Nanobody substitutions against an HTH hxlR-type domain-containing protein

Target, an HTH hxlR-type domain-containing protein from a Thermoprotei archaeon: MGRRIRVVCPYCKQAFYVDVPLERRKGAGAHYAKQIKKLSPLHEEILQLLAEYGPCTKRRLGGLLAQRGRRISGNSLSGRLSELLGMGLVKCYRTEVREVDPETKKFRFVKKPVWELTEKGVEYILFKLGIDPL

Starting nanobody, numbered sequentially along the chain: EVQLVESGGGLVQAGGSLRLSCAASGSTFTFLYAGWYRQAPGKQRVVVASIFGGGYIDYSNSVKGRFTISRDNAKNTVYLQMNSLKPEDTAVYYCWLLDRNKRHYWGQGTQVTVSS

Predicted complex (target, then binder):
């Protein structure tokens, strides 16, 4: 049981309806309509990167943002992530990630915080992709 | 530029299975959202399964538990495994990809016919 969103192709101009995730999830209901209006472009880029690439360390998010022309300090990125966490749109947990040891140049596994969309974050991105007033 | 090619459709008896494939070509396969849509005769095209690039998946209620969407990044391919097929699953199935720049791409469609 899901919500239907109208999607219009910018190239062929066809309109289609997309069923979105169920609304019965806890905390997802009426509140996130308000939150849509409060997010900055940078918050939305972070959410889109997590939708596109899955769970990311802060360092990887910073690199992906830089590839899109957004250079941001680590402290500023931490602030944006904390704001998204407080809104319930992302979560943070520690897990093993693979990196190159700068001394040996060999791979190693290190536990680092990673950031991931919550179910509410996924719903937000779906709304951003498909909500058009008729 | 991305081109999508669907395959795997056909005629199958009720209760049977099919696996649809959607191969993407033309550039590095990166997408924000991909999905399988179907259009039954006389009806609007509707989504049956979707997947974000990061692995988040959703299904319509009519296919949940019977259909499985997946992706293979090495082959630049999105799949739809369809089990326990019913006559009401008869439709043209389309693969859809939305990239990070909000451009979208449709496959040509593949016919799935489920006989009783």
């Amino acid at each position: 049981m899901g919500r239907r969103i109208r999607v219009v192709c910018p190239y062929c101009k066809q309109a289609f309806y997309v069923d979105v995730p169920l609304e019965r999830r806890k905390g997802a209901g009426a509140h996130y309509a308000k939150q849509i209006k409060k997010l900055s472009p940078l918050h939305e880029e972070i959410l889109q990167l997590l939708a596109e690439y899955g769970p990311c360390t802060k360092r990887r998010l910073g690199g992906l943002l830089a590839q899109r022309g957004r250079r941001i300090s680590g402290n500023s990125l931490s602030g944006r992530l904390s704001e998204l966490l407080g809104m319930g749109l992302v979560k943070c947990y520690r897990t093993e990630v693979r990196e190159v040891d700068p001394e040996t140049k060999k791979f190693r596994f290190v536990k680092k915080p990673v950031w991931e969309l919550t179910e509410k974050g996924v719903e937000y991105i779906l709304f951003k992709l498909g909500i058009d007033p008729l | 530029e991305v081109q999508l090619v669907e395959s795997g459709g056909g005629l199958v008896q009720a209760g049977g299975s099919l696996r649809l494939s959607c191969a993407a070509s033309g550039s590095t396969f990166t997408f924000l959202y991909a999905g399988w849509y179907r259009q039954a005769p006389g009806k609007q095209r509707v989504v049956v399964a979707s997947i974000f690039g990061g692995g988040y998946i959703d299904y319509s209620n009519s296919v949940k538990g019977r259909f499985t969407i997946s992706r293979d990044n090495a082959k630049n391919t999105v799949y739809l495994q369809m089990n326990s097929l019913k006559p009401e699953d008869t439709a043209v199935y389309y693969c859809w990809l939305l990239d990070r720049n909000k451009r979208h791409y449709w496959g040509q469609g593949t016919q799935v016919t489920v006989s009783s």

All structures and outcomes here are computed predictions, not experimental measurements.

Step 1. Predicted binding verdict for Leu98Gly + Arg100Pro in the binder's CDR3: worsened. Leu98 packs against target Leu129, while Arg100 forms a salt bridge with target Glu52 and a backbone hydrogen bond to Gln48. The variant has no reliable pose, so the effects of removing these side chains cannot be separated.

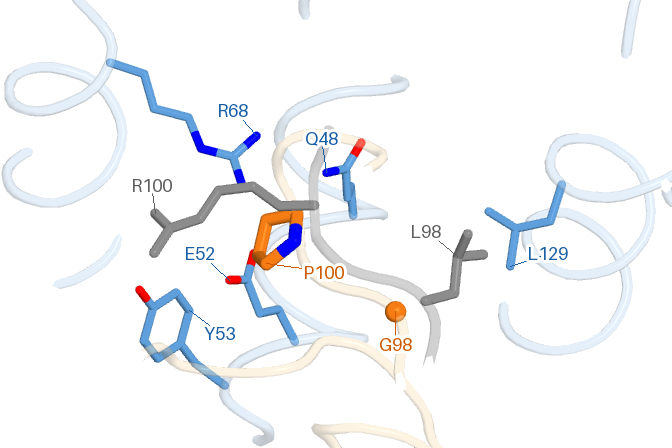
Leu98Gly + Arg100Pro laid onto the earlier pose near target Gln48, Glu52 and Leu129, with old side chains gray, new ones orange and target residues blue. Here and below, any dashes link polar atoms that lie close in one sampled model; the text goes by what most predictions agree on, which may be fewer bonds.

Step 2. If Gly53Ile + Tyr56Met is made in CDR2, binding is predicted to be poorer. Gly53 only grazes target Ala51 and Glu52, while Tyr56 lies against Glu116 and Val122 and hydrogen-bonds to the Leu117 backbone. The variant's placement is uncertain, but methionine lacks tyrosine's hydroxyl and isoleucine may crowd the loop.

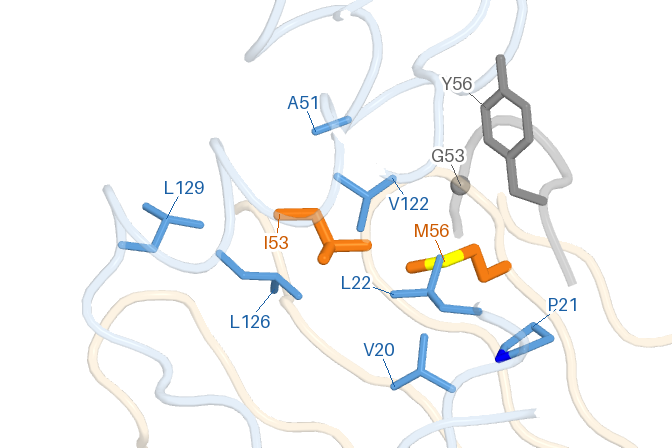
Gly53Ile + Tyr56Met near target Ala51, Val122 and Leu126.

Step 3. Change: Gly54Asn + Tyr56Arg. Expected hold on the target: looser. Binder Gly54 makes backbone-to-backbone hydrogen bonds with target Ala51 and Glu52, so both substitutions alter CDR2 residues that bond to the target's main chain. No dependable pose emerges to show which is responsible.

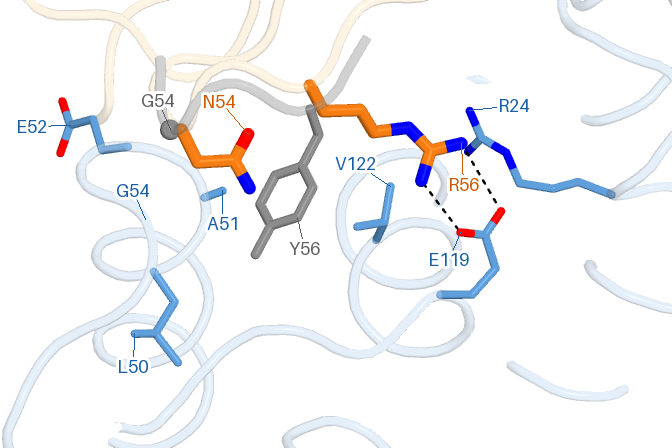
Gly54Asn + Tyr56Arg near target Ala51, Glu52 and Val122.

Step 4. Arg103Lys + His104Met in CDR3 is predicted to weaken binding. Arg103 has no steady contact and His104 only brushes target Val7. The variant cannot be placed with confidence, and these sparse contacts do not explain the loss.

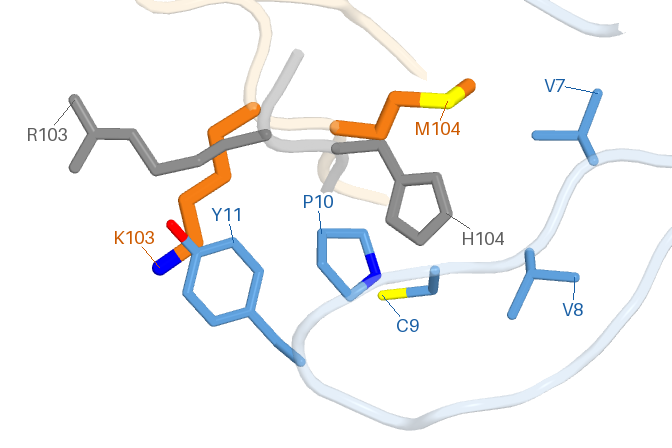
Arg103Lys + His104Met laid onto the earlier pose near target Val7 to Tyr11.

Step 5. Computed for Leu32Ile + Arg100Asn: weaker binding. Leu32 in CDR1 rests on target Gln48, Ala51, Glu52 and Leu129. Isoleucine keeps its hydrophobic character, while asparagine cannot form Arg100's salt bridge. Without a trustworthy pose, the cause remains open.

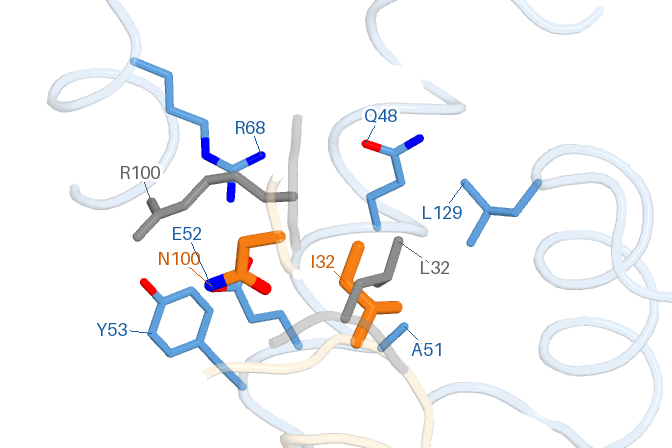
Leu32Ile + Arg100Asn near target Gln48, Glu52 and Leu129.

Step 6. The Phe31Leu + Phe52Asn variant is predicted to be detrimental. Phe31 hardly reaches target Glu52, but binder Phe52 covers a hydrophobic patch of Ala51, Val122, Ile125 and Leu126. The new pose is unresolved, though polar asparagine is plausibly a poor partner for that patch.

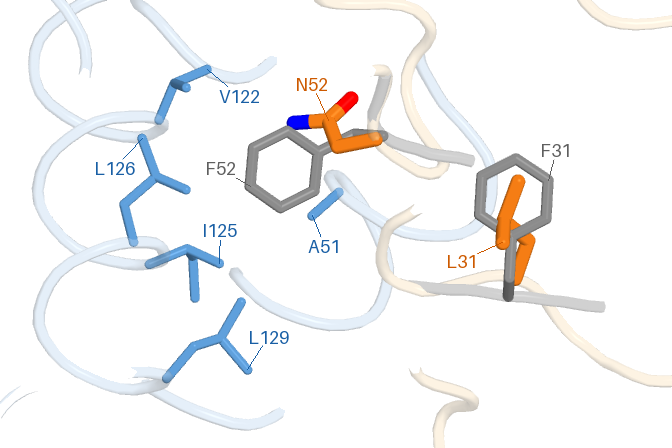
Phe31Leu + Phe52Asn laid onto the earlier pose near target Ala51, Val122, Ile125 and Leu126.

Step 7. Predicted binding verdict for Tyr33Phe + Arg100Met: worsened. Tyr33 in CDR1 packs against target Leu126. The pair removes its hydroxyl and the charge that binder position 100 offers target Glu52, but no reliable pose shows whether either loss matters.

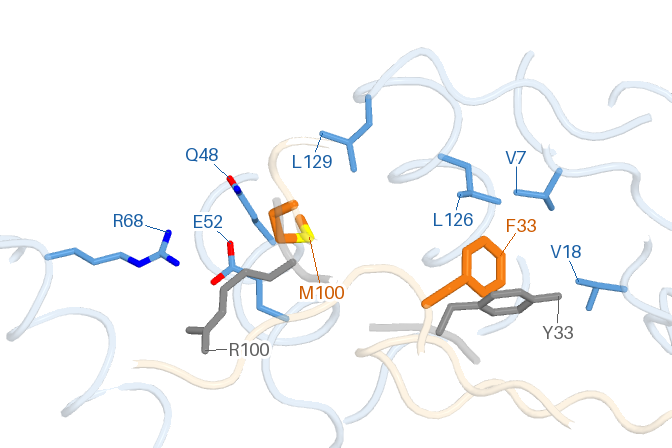
Tyr33Phe + Arg100Met near target Glu52, Arg68 and Leu126.

Step 8. With Gly54Glu + His104Met, binding is expected to be poorer. Glutamate adds bulk and negative charge where the binder's backbone meets target Ala51 and the acidic Glu52. Placement is again uncertain, and His104Met also appears in the weaker variant of step 4, so either could contribute.

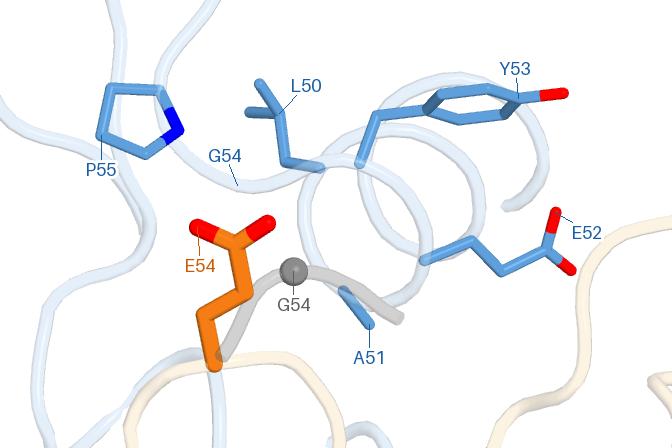
Gly54Glu near target Ala51, Glu52 and Tyr53.

Step 9. Change: Tyr56Arg + Asp58Leu in CDR2. Predicted hold: much tighter. Arg56 keeps tyrosine's contact with target Val122 and its hydrogen bond to the Leu117 backbone, and adds a salt bridge with Glu116. Asp58 has no steady partner, whereas Leu58 packs against target Leu134. The pose also shifts. Better matching of charge and hydrophobicity may explain the gain, though step 3 shows that Arg56 does not guarantee one. This becomes the working design.

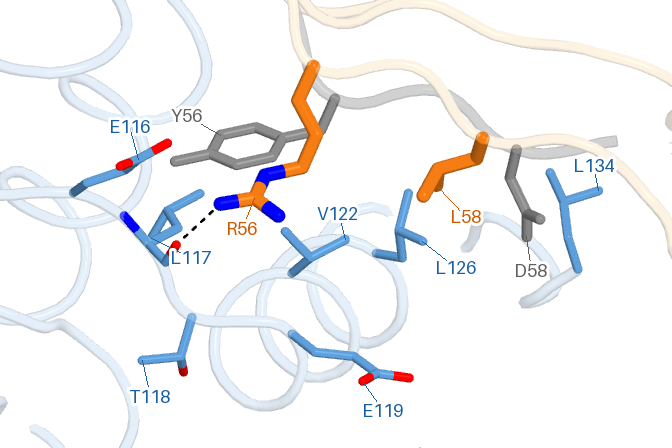
Tyr56Arg + Asp58Leu near target Glu116, Leu117, Val122 and Leu134.

Step 10. Tyr33Ile + Arg100Tyr is predicted to weaken binding. Tyr33 now touches target Leu126 and Ile131, and Ile33 retains only Ile131. Tyr100 lies against target Glu52 and Arg68. It relieves the like-charge pairing with Arg68 but loses the Glu52 salt bridge and the backbone bond to Gln48, possibly a poor trade.

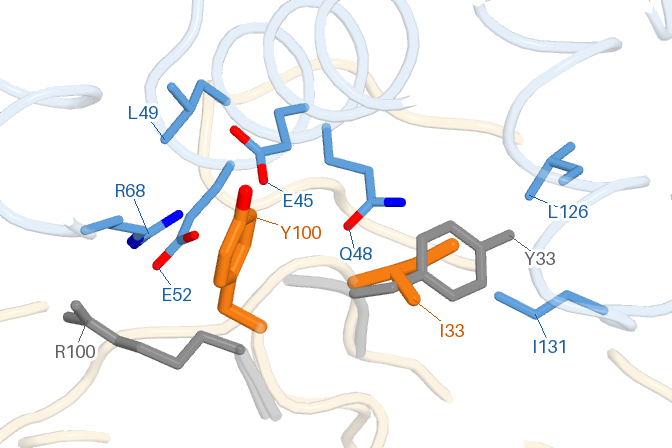
Tyr33Ile + Arg100Tyr near target Gln48, Glu52, Arg68 and Ile131.

Step 11. Computed for Tyr33Ile + Phe52Leu: much tighter binding. Ile33 only skims target Leu126 and Ile131, and binder Leu52 keeps Ala51 and Val122 while releasing Ile125 and Leu126. Binder Gly53 gains a backbone hydrogen bond with target Ala51, Leu32 leaves Ala51, and Arg100 no longer sits close to Arg68. The smaller side chains may let CDR2 seat better against the target's backbone. Both substitutions enter the working design.

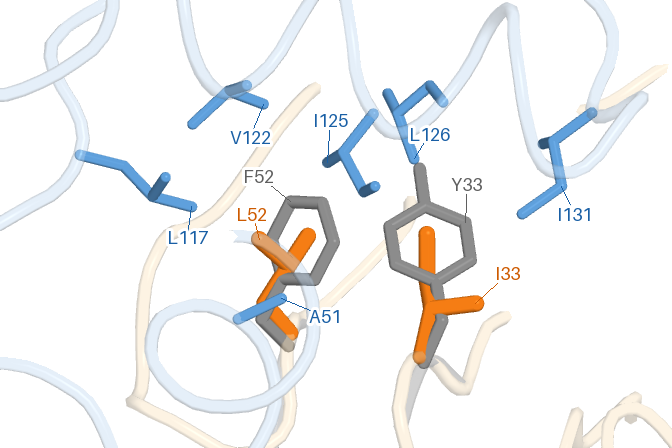
Tyr33Ile + Phe52Leu near target Ala51, Val122, Leu126 and Ile131.

Step 12. The Thr30Val + Gly54Glu variant is predicted to be strongly detrimental. Position 30 in CDR1 grazes target Glu52 with either side chain. Glu54 keeps the backbone bonds and adds packing on target Ala51 and Gly54, while Ile33 gains Leu126. These contacts do not explain the loss, but the loop may need a backbone shape that suits glycine.

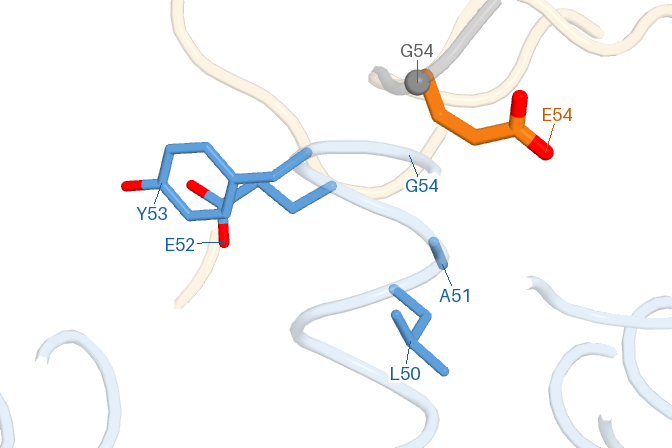
Gly54Glu near target Ala51, Glu52 and Gly54.

Step 13. Predicted binding verdict for Gly54Glu + Leu58Ile: worsened. Glu54 makes the same contacts as in step 12, and Ile58 reaches target Val122 and Leu126 as well as Leu134. Ile33 gains Leu126, but Leu32 loses Leu129 and Arg100 returns near Arg68. Glu54 is the likelier liability, since it recurs in weaker variants with different partners.

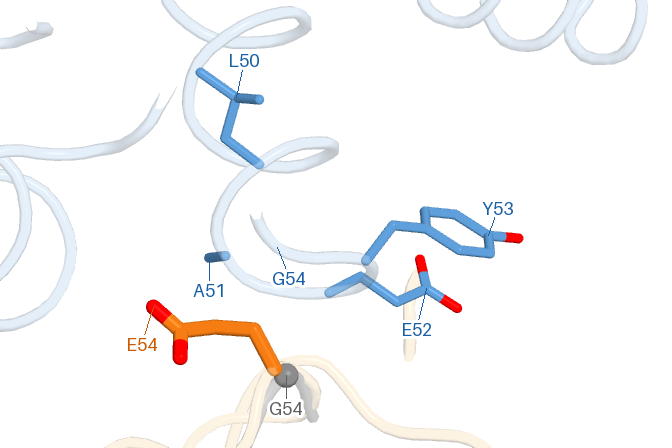
Gly54Glu near target Ala51, Glu52 and Gly54, with the old binder laid onto the new pose.

Step 14. If Tyr59Gln + Arg100Tyr is made, binding is predicted to be far poorer. Position 59 in CDR2 scarcely meets target Leu134 either way. Arg100 has a salt bridge with target Glu52 and now a hydrogen bond to Tyr53, whereas Tyr100 only brushes Gln48, Glu52 and Arg68. As in step 10, the ring seems to offer little in exchange for the polar contacts.

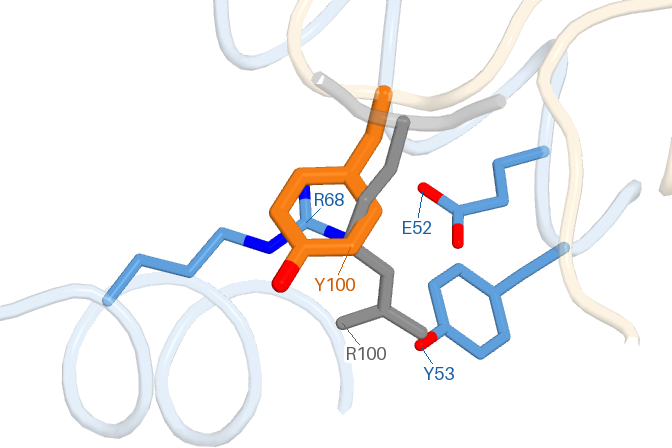
Arg100Tyr near target Glu52, Tyr53 and Arg68.

Step 15. Change: Leu58Lys + Leu98Phe. Expected hold: about the same. Lys58 keeps target Leu134, and both it and Arg56 gain salt bridges with Glu119. Phe98 adds target Ile131 to its Leu129 contact, and Ile33 gains Leu126, but Leu32 loses Leu129. The cost of drawing charges out of water may offset the gains. The working design stays as it is.

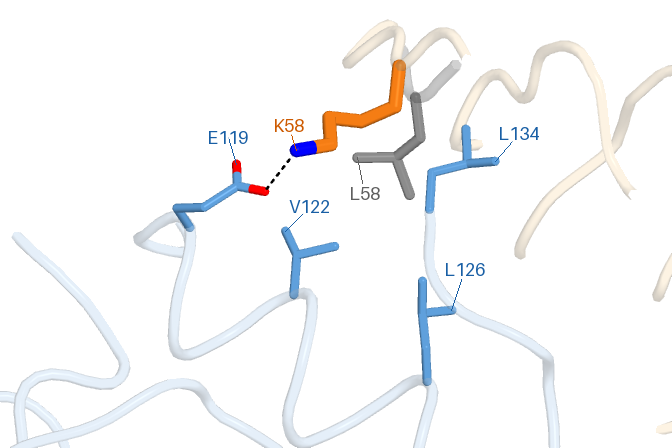
Leu58Lys near target Glu119 and Leu134.

Step 16. Leu32Phe + Gly54Arg is predicted to weaken binding sharply. Leu32 fits against target Gln48, Glu52 and Leu129, and binder Gly54 bonds to the backbone of Ala51 and Glu52. The variant has no credible pose. Added bulk at either close contact could be the cause.

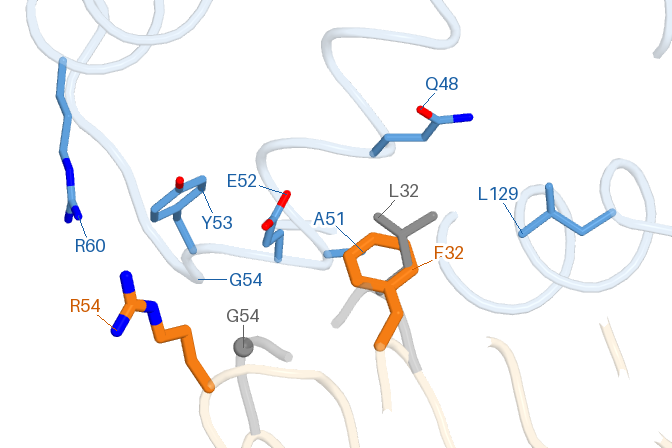
Leu32Phe + Gly54Arg near target Gln48, Ala51, Glu52 and Leu129.

Step 17. Computed for Leu32Ile + Arg100Pro: tighter binding. Ile32 keeps target Gln48, Glu52 and Leu129, and Ile33 gains Leu126. Pro100 gives up the salt bridge and the bond to target Tyr53, but still packs on Glu52 and restores the backbone hydrogen bond to Gln48. Proline may steady CDR3 in a suitable shape. Both substitutions appear in weaker variants (steps 1 and 5), so their value seems to depend on the surrounding residues. The pair is carried forward.

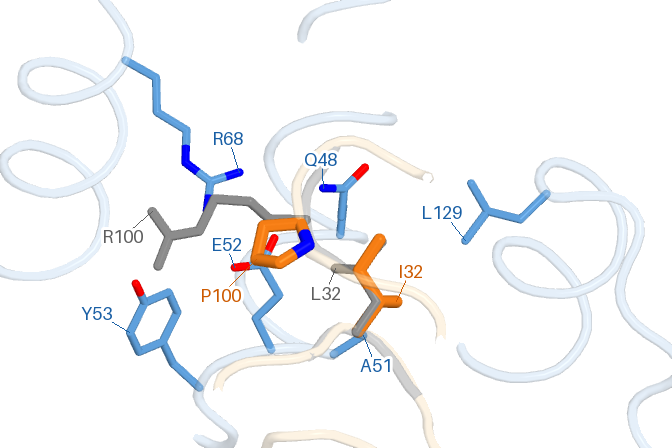
Leu32Ile + Arg100Pro near target Gln48, Glu52 and Leu129.

The best design combines Leu32Ile + Tyr33Ile + Phe52Leu + Tyr56Arg + Asp58Leu + Arg100Pro. It has a confidently modelled interface and is predicted to bind far better than the start.

Final sequence: EVQLVESGGGLVQAGGSLRLSCAASGSTFTFIIAGWYRQAPGKQRVVVASILGGGRILYSNSVKGRFTISRDNAKNTVYLQMNSLKPEDTAVYYCWLLDPNKRHYWGQGTQVTVSS

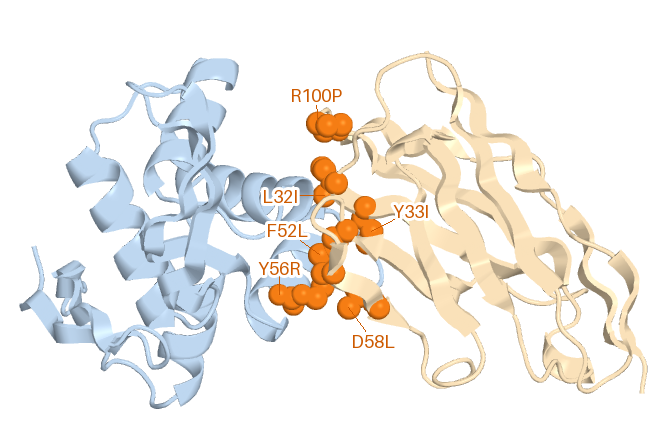
The final complex, with the target pale blue, the binder pale orange and side chains that differ from the start as orange spheres.

The predictions favor a binder that pairs its backbone with target Ala51 and Glu52 through glycines at 53 and 54, and reaches target Glu116 and the Leu117 backbone with arginine at 56. Around these, they favor medium-sized aliphatic side chains: binder Ile32 and Leu98 on target Leu129, Ile33 on Leu126, and Leu52 on Val122. Binder Val47, Trp96 and Lys102 add packing on the target's C-terminal stretch from Leu129 to Leu134. Leucine at 58 accompanies a large predicted gain, although its Leu134 contact is not among the final design's main ones. At 100, proline with a backbone bond to target Gln48 suits the final design, so the Glu52 salt bridge appears dispensable.

The predictions disfavor replacing binder Gly54, placing tyrosine at 100 and, less certainly, putting a polar residue at 52 or extra bulk at 32 or 53. Every substitution is tested as part of a pair, so these preferences are inferences. Overall, backbone fit appears to matter more here than additional side-chain contacts.